The target is bacterial DNA-directed RNA polymerase.

Target sequence: MLEVNNFNAIRISLASPEQIRDWSKGEVTKPETINYRTLKPEKDGLFCERIFGPTRDWECYCGKYKRIRYKGIICDKCGVEVTRAKVRRERMGHIQLASP

Starting minibinder sequence: GSRRAELLVRNDDDGGIRFRAVTSDDRPRVRFSPLRLSPDDAEELVARLFELARDMSDDDEIVIAIDENGKPYAYRVS

Predicted structure:
Amino acid sequence: MLEVNNFNAIRISLASPEQIRDWSKGEVTKPETINYRTLKPEKDGLFCERIFGPTRDWECYCGKYKRIRYKGIICDKCGVEVTRAKVRRERMGHIQLASP
Amino acid sequence: GSRRAELLVRNDDDGGIRFRAVTSDDRPRVRFSPLRLSPDDAEELVARLFELARDMSDDDEIVIAIDENGKPYAYRVS
């Protein structure tokens, strides 16, 4: 059991309640945040736009959609939903730590 | 499966990252930790978590802690 408010430590045990999948918008499989050269979020990383939402309002990651009229469209090239960047404040991903 | 440990991740407005662990009793009442990490610290931590998880057994736990300089680190306990 992990208690988040126990000072400076978090304990993580092997358990996977099915509810975590309902909360998560996708699995983070890479530890990277932003590509150093492009300054864009790495795919499947900690800042992934597919998982957490776009970093720019009304734009998908690859730029195929850049208008509010495309609200709600999920880009078929990059998988990023055209919506407000503020969704990144609420969307969660998950990191799977159990061995296969 | 029941042998998985999963950690919820959320971004912050200031570019930080917060973690939330979920308990094994199917009633996750864990609040997000006040621990907010810079992107660089989060990358190091998550890379370490993946390393620790590769040979983790069902009885193991991973502890995430902060050292005296505010730097996150992780280790496995049995």

All structures and effects on binding described here are computed predictions, not measurements.

Trial 1 makes two mutations in the binder, Ala5→Leu and Phe32→Ile. Ala5, in strand 1, touches target Leu14 and pairs its backbone with target Leu97, while Phe32, in strand 3, rests on target Met92. The short version is that binding likely does not change. The variant cannot be placed reliably on the target, so no contacts explain this. The starting design remains the current lead.

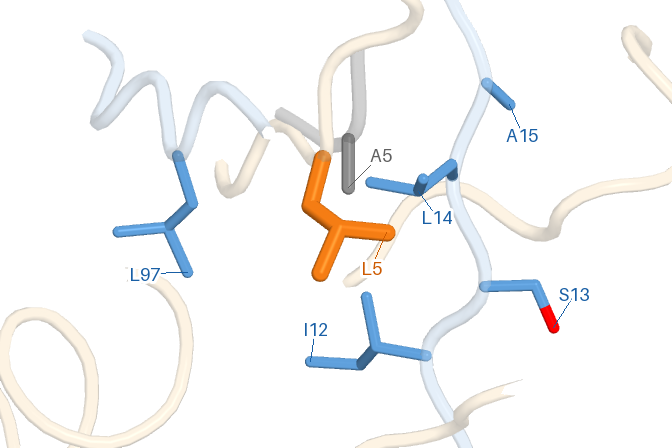
Ala5→Leu, with the old side chain gray, the new one orange, and target residues, including Leu14 and Leu97, blue. These views use one predicted model apiece and draw its polar contacts as dashes; the text follows the consensus of the predictions, so the two can differ.

Trial 2 combines Gly15→Phe and Thr23→Leu in strand 2. Gly15 only grazes target Phe47, as Thr23 does target Leu2 and Pro17. Put simply, the binder is predicted to stick about as before. Its placement is uncertain, leaving open whether the larger side chains find partners.

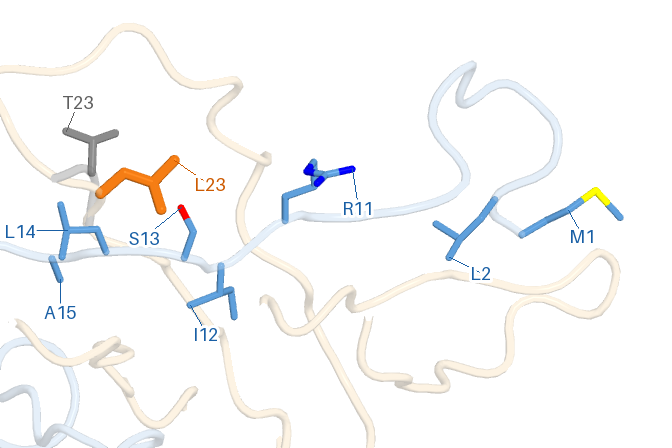
Thr23→Leu, with target Leu2, Leu14 and Ala15.

Trial 3 takes Thr23→Leu alone, at the same fringe position. Looking at this mutation, the predicted verdict is neutral. Leu23 makes no lasting contact with the target, which probably leaves its added hydrophobic surface unused.

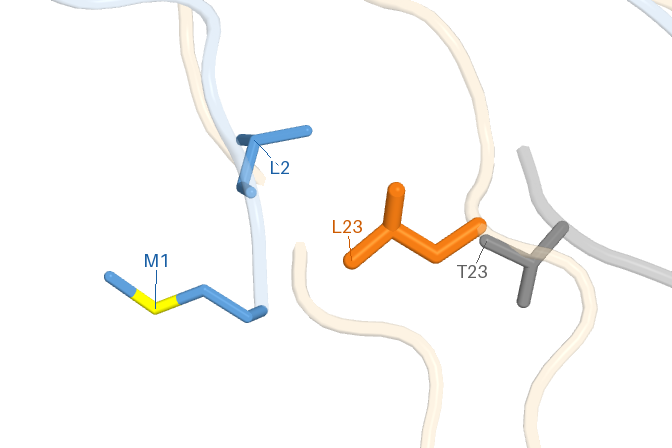
Thr23→Leu, with target Met1 and Leu2.

Trial 4, Asp58→Glu, lengthens an acidic loop residue that brushes target Leu14. The outcome is a binder likely tighter than the current lead, and Glu58 is carried forward. It still only brushes Leu14, and binder Arg4 and Pro28 lose contacts elsewhere, so the interface does not explain the gain.

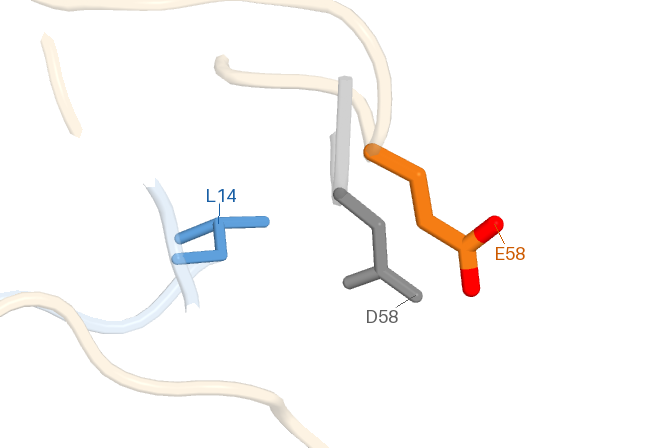
Asp58→Glu, with target Leu14.

Trial 5 makes Ala5→Val, where the alanine now lies against target Ile12 and Ser13. With valine tried here, modelled binding drops. Val5 keeps the backbone bond to target Leu97 and adds packing against that residue and target Leu14. More contact need not mean a better fit: the branched side chain may crowd the paired strands.

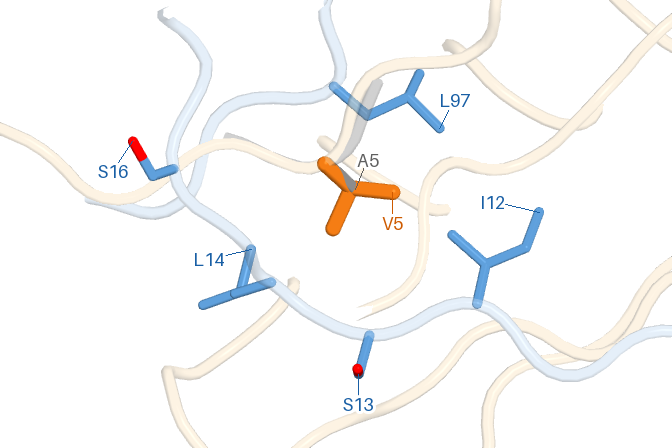
Ala5→Val, with target Ile12, Ser13, Leu14 and Leu97.

Trial 6 pairs Leu49→Ala in the helix with Ile66→Met in strand 4. Leu49 leans on target Leu97, and Ile66 shares a backbone hydrogen bond with target Asn8. In short, binding is likely worse. Both contacts survive. Alanine may cover Leu97 less fully, or flexible methionine may support the strand less well, but neither effect is isolated.

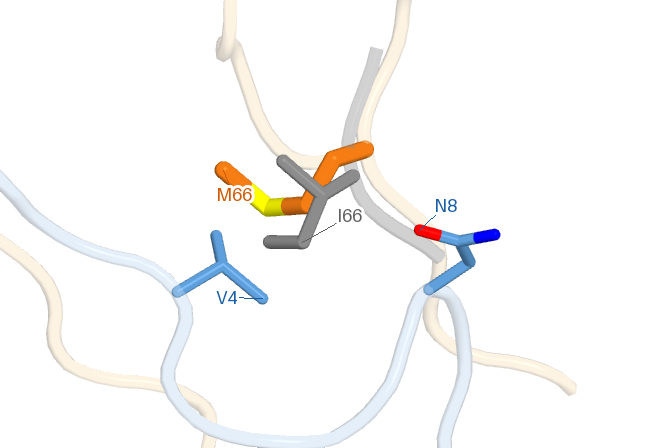
Ile66→Met, with target Val4 and Asn8.

Trial 7 introduces Asn11→Gln in strand 1. Asn11 hydrogen-bonds to the target's Leu46 backbone and Arg88, and sits against target Phe47 and Phe52. Put simply, the binder is expected to stick less tightly. No dependable pose emerges, but an extra methylene could push the amide out of register with its partners.

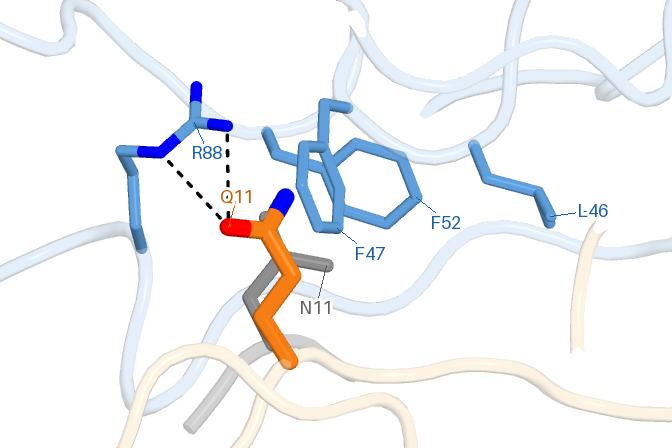
Asn11→Gln, with target Leu46, Phe47, Phe52 and Arg88.

Trial 8 combines Val9→Leu in strand 1 and Ile64→Tyr in strand 4. Val9 touches target Phe52 and Ile95, Ile64 touches target Ile12, and their backbones pair with target Gly93 and Ile10, respectively. The predicted verdict on this pair is strongly unfavorable. The variant has no reliable placement. Both mutations remove β-branched side chains, which suit strands, and either might disturb the pairing.

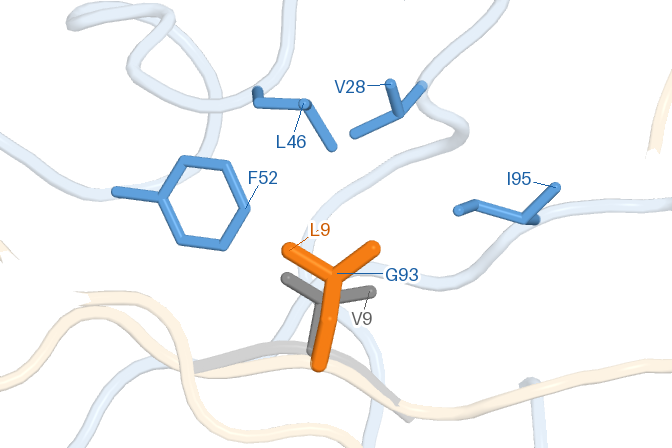
Val9→Leu, with target Phe52, Gly93 and Ile95.

Trial 9, Ile62→Val, shortens a strand 4 residue whose backbone pairs with target Ile12. The result is a binder likely far looser than the current lead. Its pose is unresolved, so the large cost of removing a single carbon is unexplained, although poorer packing beneath the strand is possible.

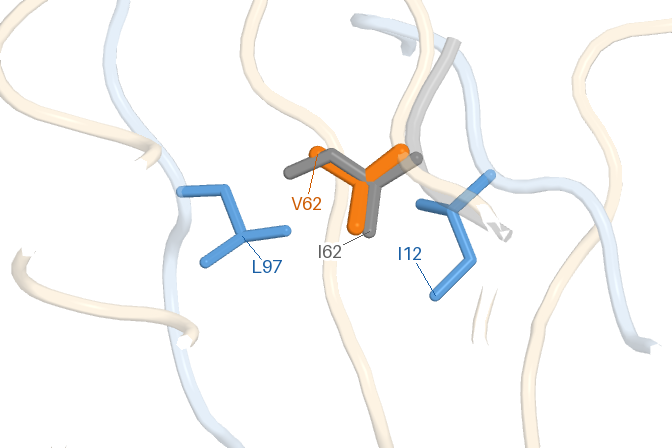
Ile62→Val, with target Ile12 and Leu97.

Trial 10 makes Arg4→Tyr and Pro39→Leu. Loop residue Arg4 pairs its backbone with target Ala15, touches target Gln96 and lies near the like-charged target Arg21. Pro39, in the helix, meets target Thr33 and Phe47. With both tried, modelled binding falls sharply. No trustworthy pose shows why, but any relief of charge repulsion is apparently outweighed.

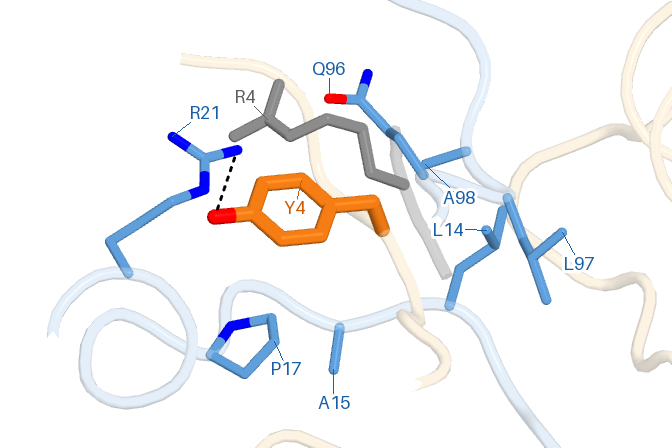
Arg4→Tyr, with target Ala15, Arg21 and Gln96.

Trial 11 joins Phe19→Asp with Glu58→Ile. Phe19, in strand 2, presses against target Ile95, while Glu58 skims target Leu14. The short version is likely much worse binding, with no settled pose. Putting a carboxylate against a hydrophobic surface is a plausible cause, though the loop mutation may contribute.

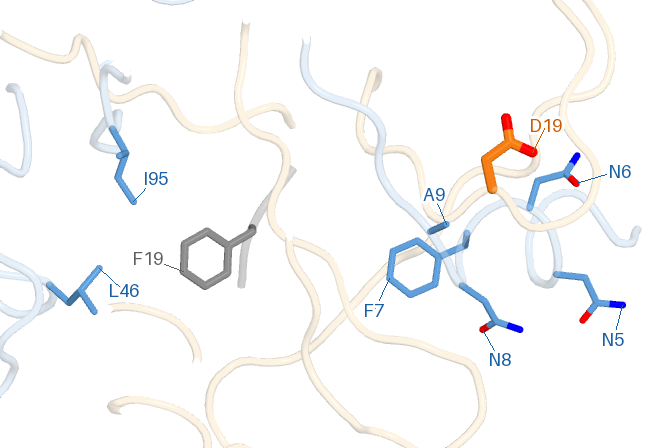
Phe19→Asp, with the variant laid onto the earlier design's pose and target Leu46 and Ile95 among the residues drawn.

Trial 12 combines Ser24→Pro in a loop and Ala65→Lys in strand 4. Ser24 scarcely reaches target Ala15, and Ala65 grazes target Asn8 and Ala9. Put simply, the binder is predicted to stick far more tightly, and both mutations enter the current lead. Pro24 now packs against Ala15 and Lys65 against Ala9. Binder Arg4 and Ala5 gain backbone bonds to target Ser16 and Ala98, although some packing elsewhere is lost. Proline may stiffen the loop and lysine's long stem may add cover, but their shares cannot be separated.

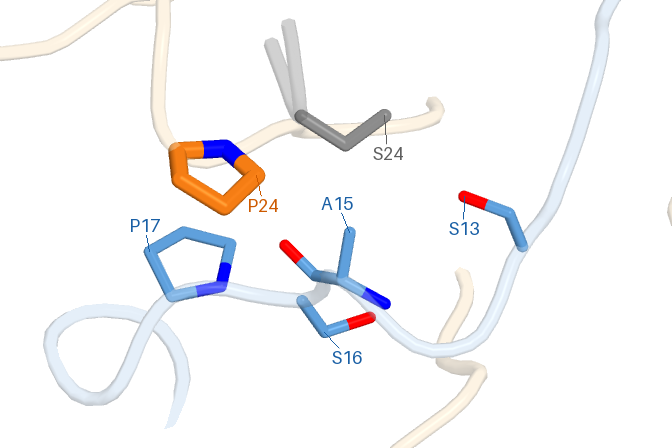
Ser24→Pro, with target Ala15, Ser16 and Pro17.

Trial 13 makes Thr23→Asn, where the threonine lightly touches target Pro17. For this mutation the computed verdict is strongly unfavorable. Asn23 finds no stable partner, and binder Arg4 loses a salt bridge to target Glu18 while gaining a hydrogen bond to target Gln96. Since leucine is tolerated here in the starting design, the cause may be asparagine's low strand propensity, especially beside the new proline.

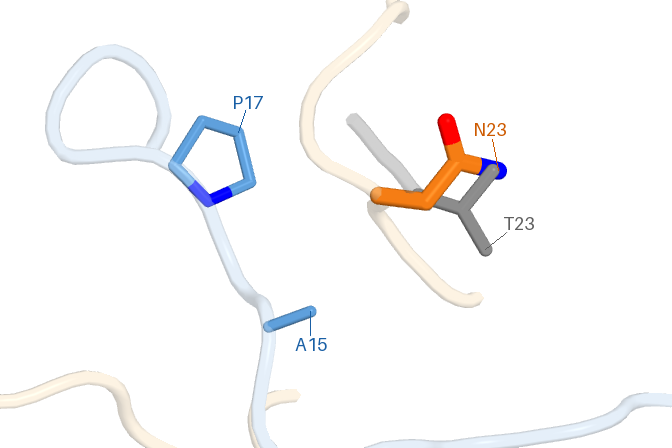
Thr23→Asn, with target Ala15 and Pro17.

Trial 14 pairs Pro34→Glu in strand 3 with Ala53→Gly in the helix. Pro34 contacts target Val4, and Ala53 contacts target Leu97. The outcome is a binder likely tighter than the current lead, so both are kept. Glu34 only skims target Asn5 and Ile10, as Gly53 does target Leu97 and Ala98. Elsewhere, binder Val9 regains target Ile95 and binder Arg10 bonds to the backbone of target Arg89, while other contacts lapse. The benefit may be an indirect resettling of strand 1.

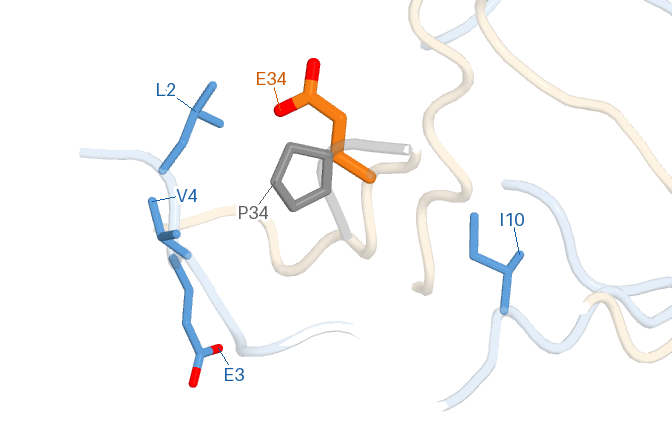
Pro34→Glu, with target Val4 and Ile10.

Trial 15, Ser33→Pro, alters a strand 3 residue lying against target Ile10. With proline tried, modelled binding holds steady, and the current lead stays. Pro33 rests on target Phe7 instead, which suggests an even exchange of contacts.

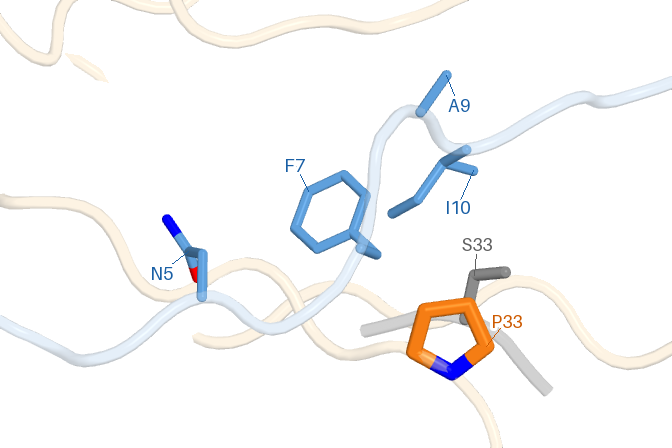
Ser33→Pro, with target Phe7 and Ile10.

Trial 16 introduces Glu6→Trp in strand 1. Glu6 forms a salt bridge with target Arg21, hydrogen-bonds through its backbone to target Ser16, and touches target Ile20 and Gln96. In short, binding is likely much worse. Trp6 lies across target Ala15, Ser16, Pro17 and Ile20, but both polar links vanish, as does the bond from binder Ala5 to target Ala98. A bulky neutral ring apparently cannot replace the charge pair.

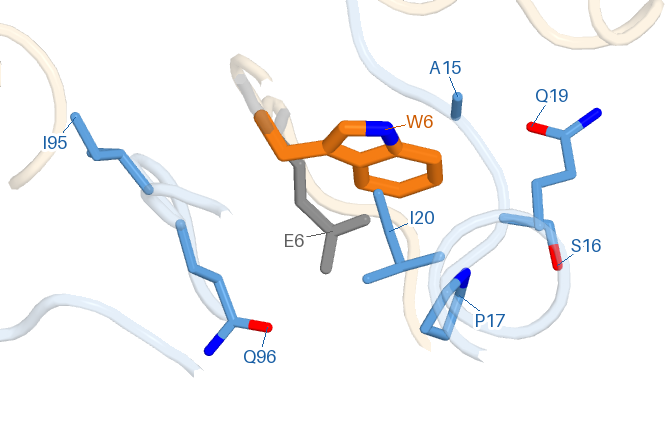
Glu6→Trp, with target Ala15, Ser16, Pro17 and Ile20.

Trial 17 combines Arg20→Gln in strand 2 and Phe50→Arg in the helix. Arg20 brushes target Met92, whereas Phe50 covers target Thr29, Lys30, Pro31 and Ile95. Put simply, the binder is expected to stick about as before, and neither mutation is kept. Gln20 still brushes Met92, and Arg50 only grazes target Glu27, Val28, Thr29 and Gln96. The aromatic packing may be dispensable, or its loss may be offset, perhaps by a new contact between binder Pro24 and target Pro17.

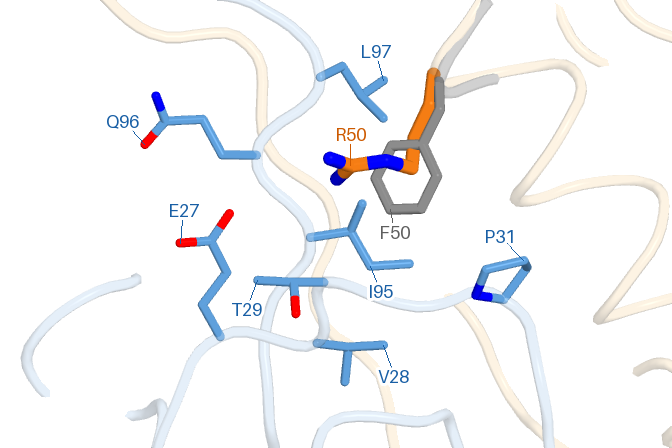
Phe50→Arg, with target Glu27, Thr29, Pro31 and Ile95.

Trial 18 joins Glu6→Trp with Ser33→Pro, replacing partners of target Arg21 and Ile10. Looking at the pair, the predicted verdict is unfavorable. Trp6 meets target Pro17 and Ile20 without a salt bridge, and Pro33 hardly reaches target Phe7 and Ile10. The loss is smaller than with tryptophan alone, but the single mutations point to position 6 as its likely source.

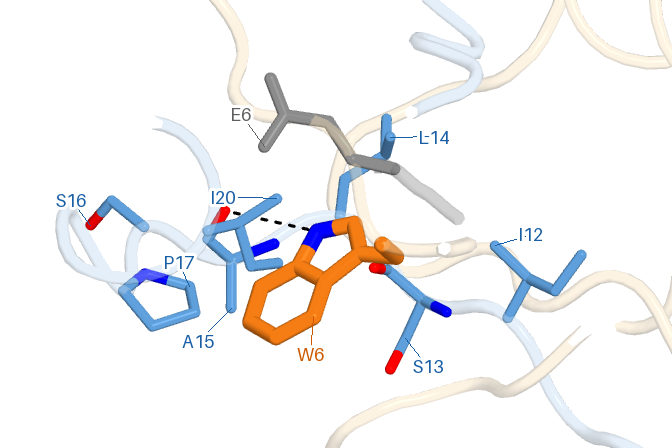
Glu6→Trp, with target Ser16, Pro17 and Ile20.

Trial 19 pairs Glu6→Trp with Glu43→Ala. Glu6 bridges to target Arg21, while Glu43, in the helix, lies along target Pro31, Glu32 and Thr33 and hydrogen-bonds to that threonine's backbone and side chain. The result is a binder likely far looser than the current lead. Trp6 bonds to the backbone of target Ala15, but the salt bridge is gone, and Ala43 retains only glancing contacts. Because tryptophan alone is already very costly, the price of losing the Thr33 bonds is unknown.

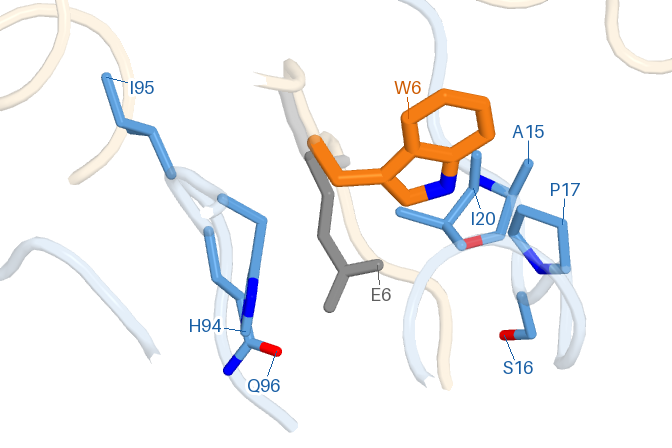
Glu6→Trp, with target Ala15, Pro17 and Ile20.

The best design overall carries Ser24→Pro, Pro34→Glu, Ala53→Gly, Asp58→Glu and Ala65→Lys. It is predicted to bind far better than the starting design, and its interface is modelled with confidence.

Final sequence: GSRRAELLVRNDDDGGIRFRAVTPDDRPRVRFSELRLSPDDAEELVARLFELGRDMSEDDEIVIKIDENGKPYAYRVS

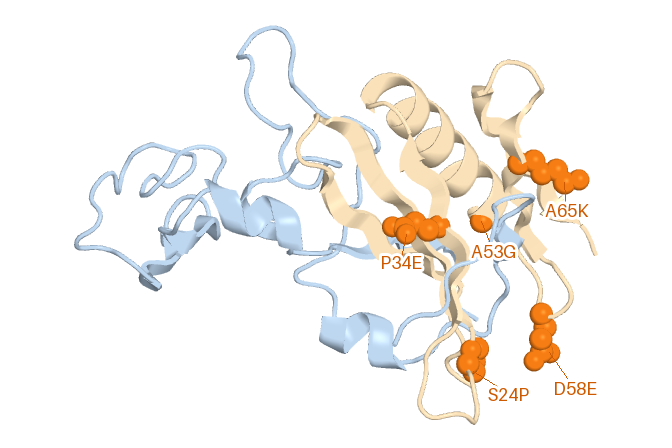
The whole final complex, with the target pale blue, the binder pale orange, and side chains that differ from the start as orange spheres.

The predictions favor a binder that pairs backbones with two target strands. Binder residues 5, 7 and 9 run along target Gly93 to Ala98, and binder residues 62 and 64 pair with target Ile12 and Ile10. Alanine is preferred to valine at binder position 5, and isoleucine to valine at 62. Paired mutations suggest, less firmly, keeping β-branched Val9 and Ile64, along with hydrophobic Phe19 against target Leu46 and Ile95.

The clearest polar preferences are an acidic side chain at binder position 6, facing target Arg21, and a short amide at 11, reaching target Arg88 and the Leu46 backbone. The predicted gains come from the margins of the interface: Glu58, Pro24 together with Lys65, and Glu34 together with Gly53. Binder position 33 tolerates proline, and positions 20 and 50 tolerate the pair tested. The predictions argue against tryptophan at 6, a longer amide at 11, asparagine at 23 and probably a charge at 19, and they do not reward hydrophobic bulk merely for touching more of the target.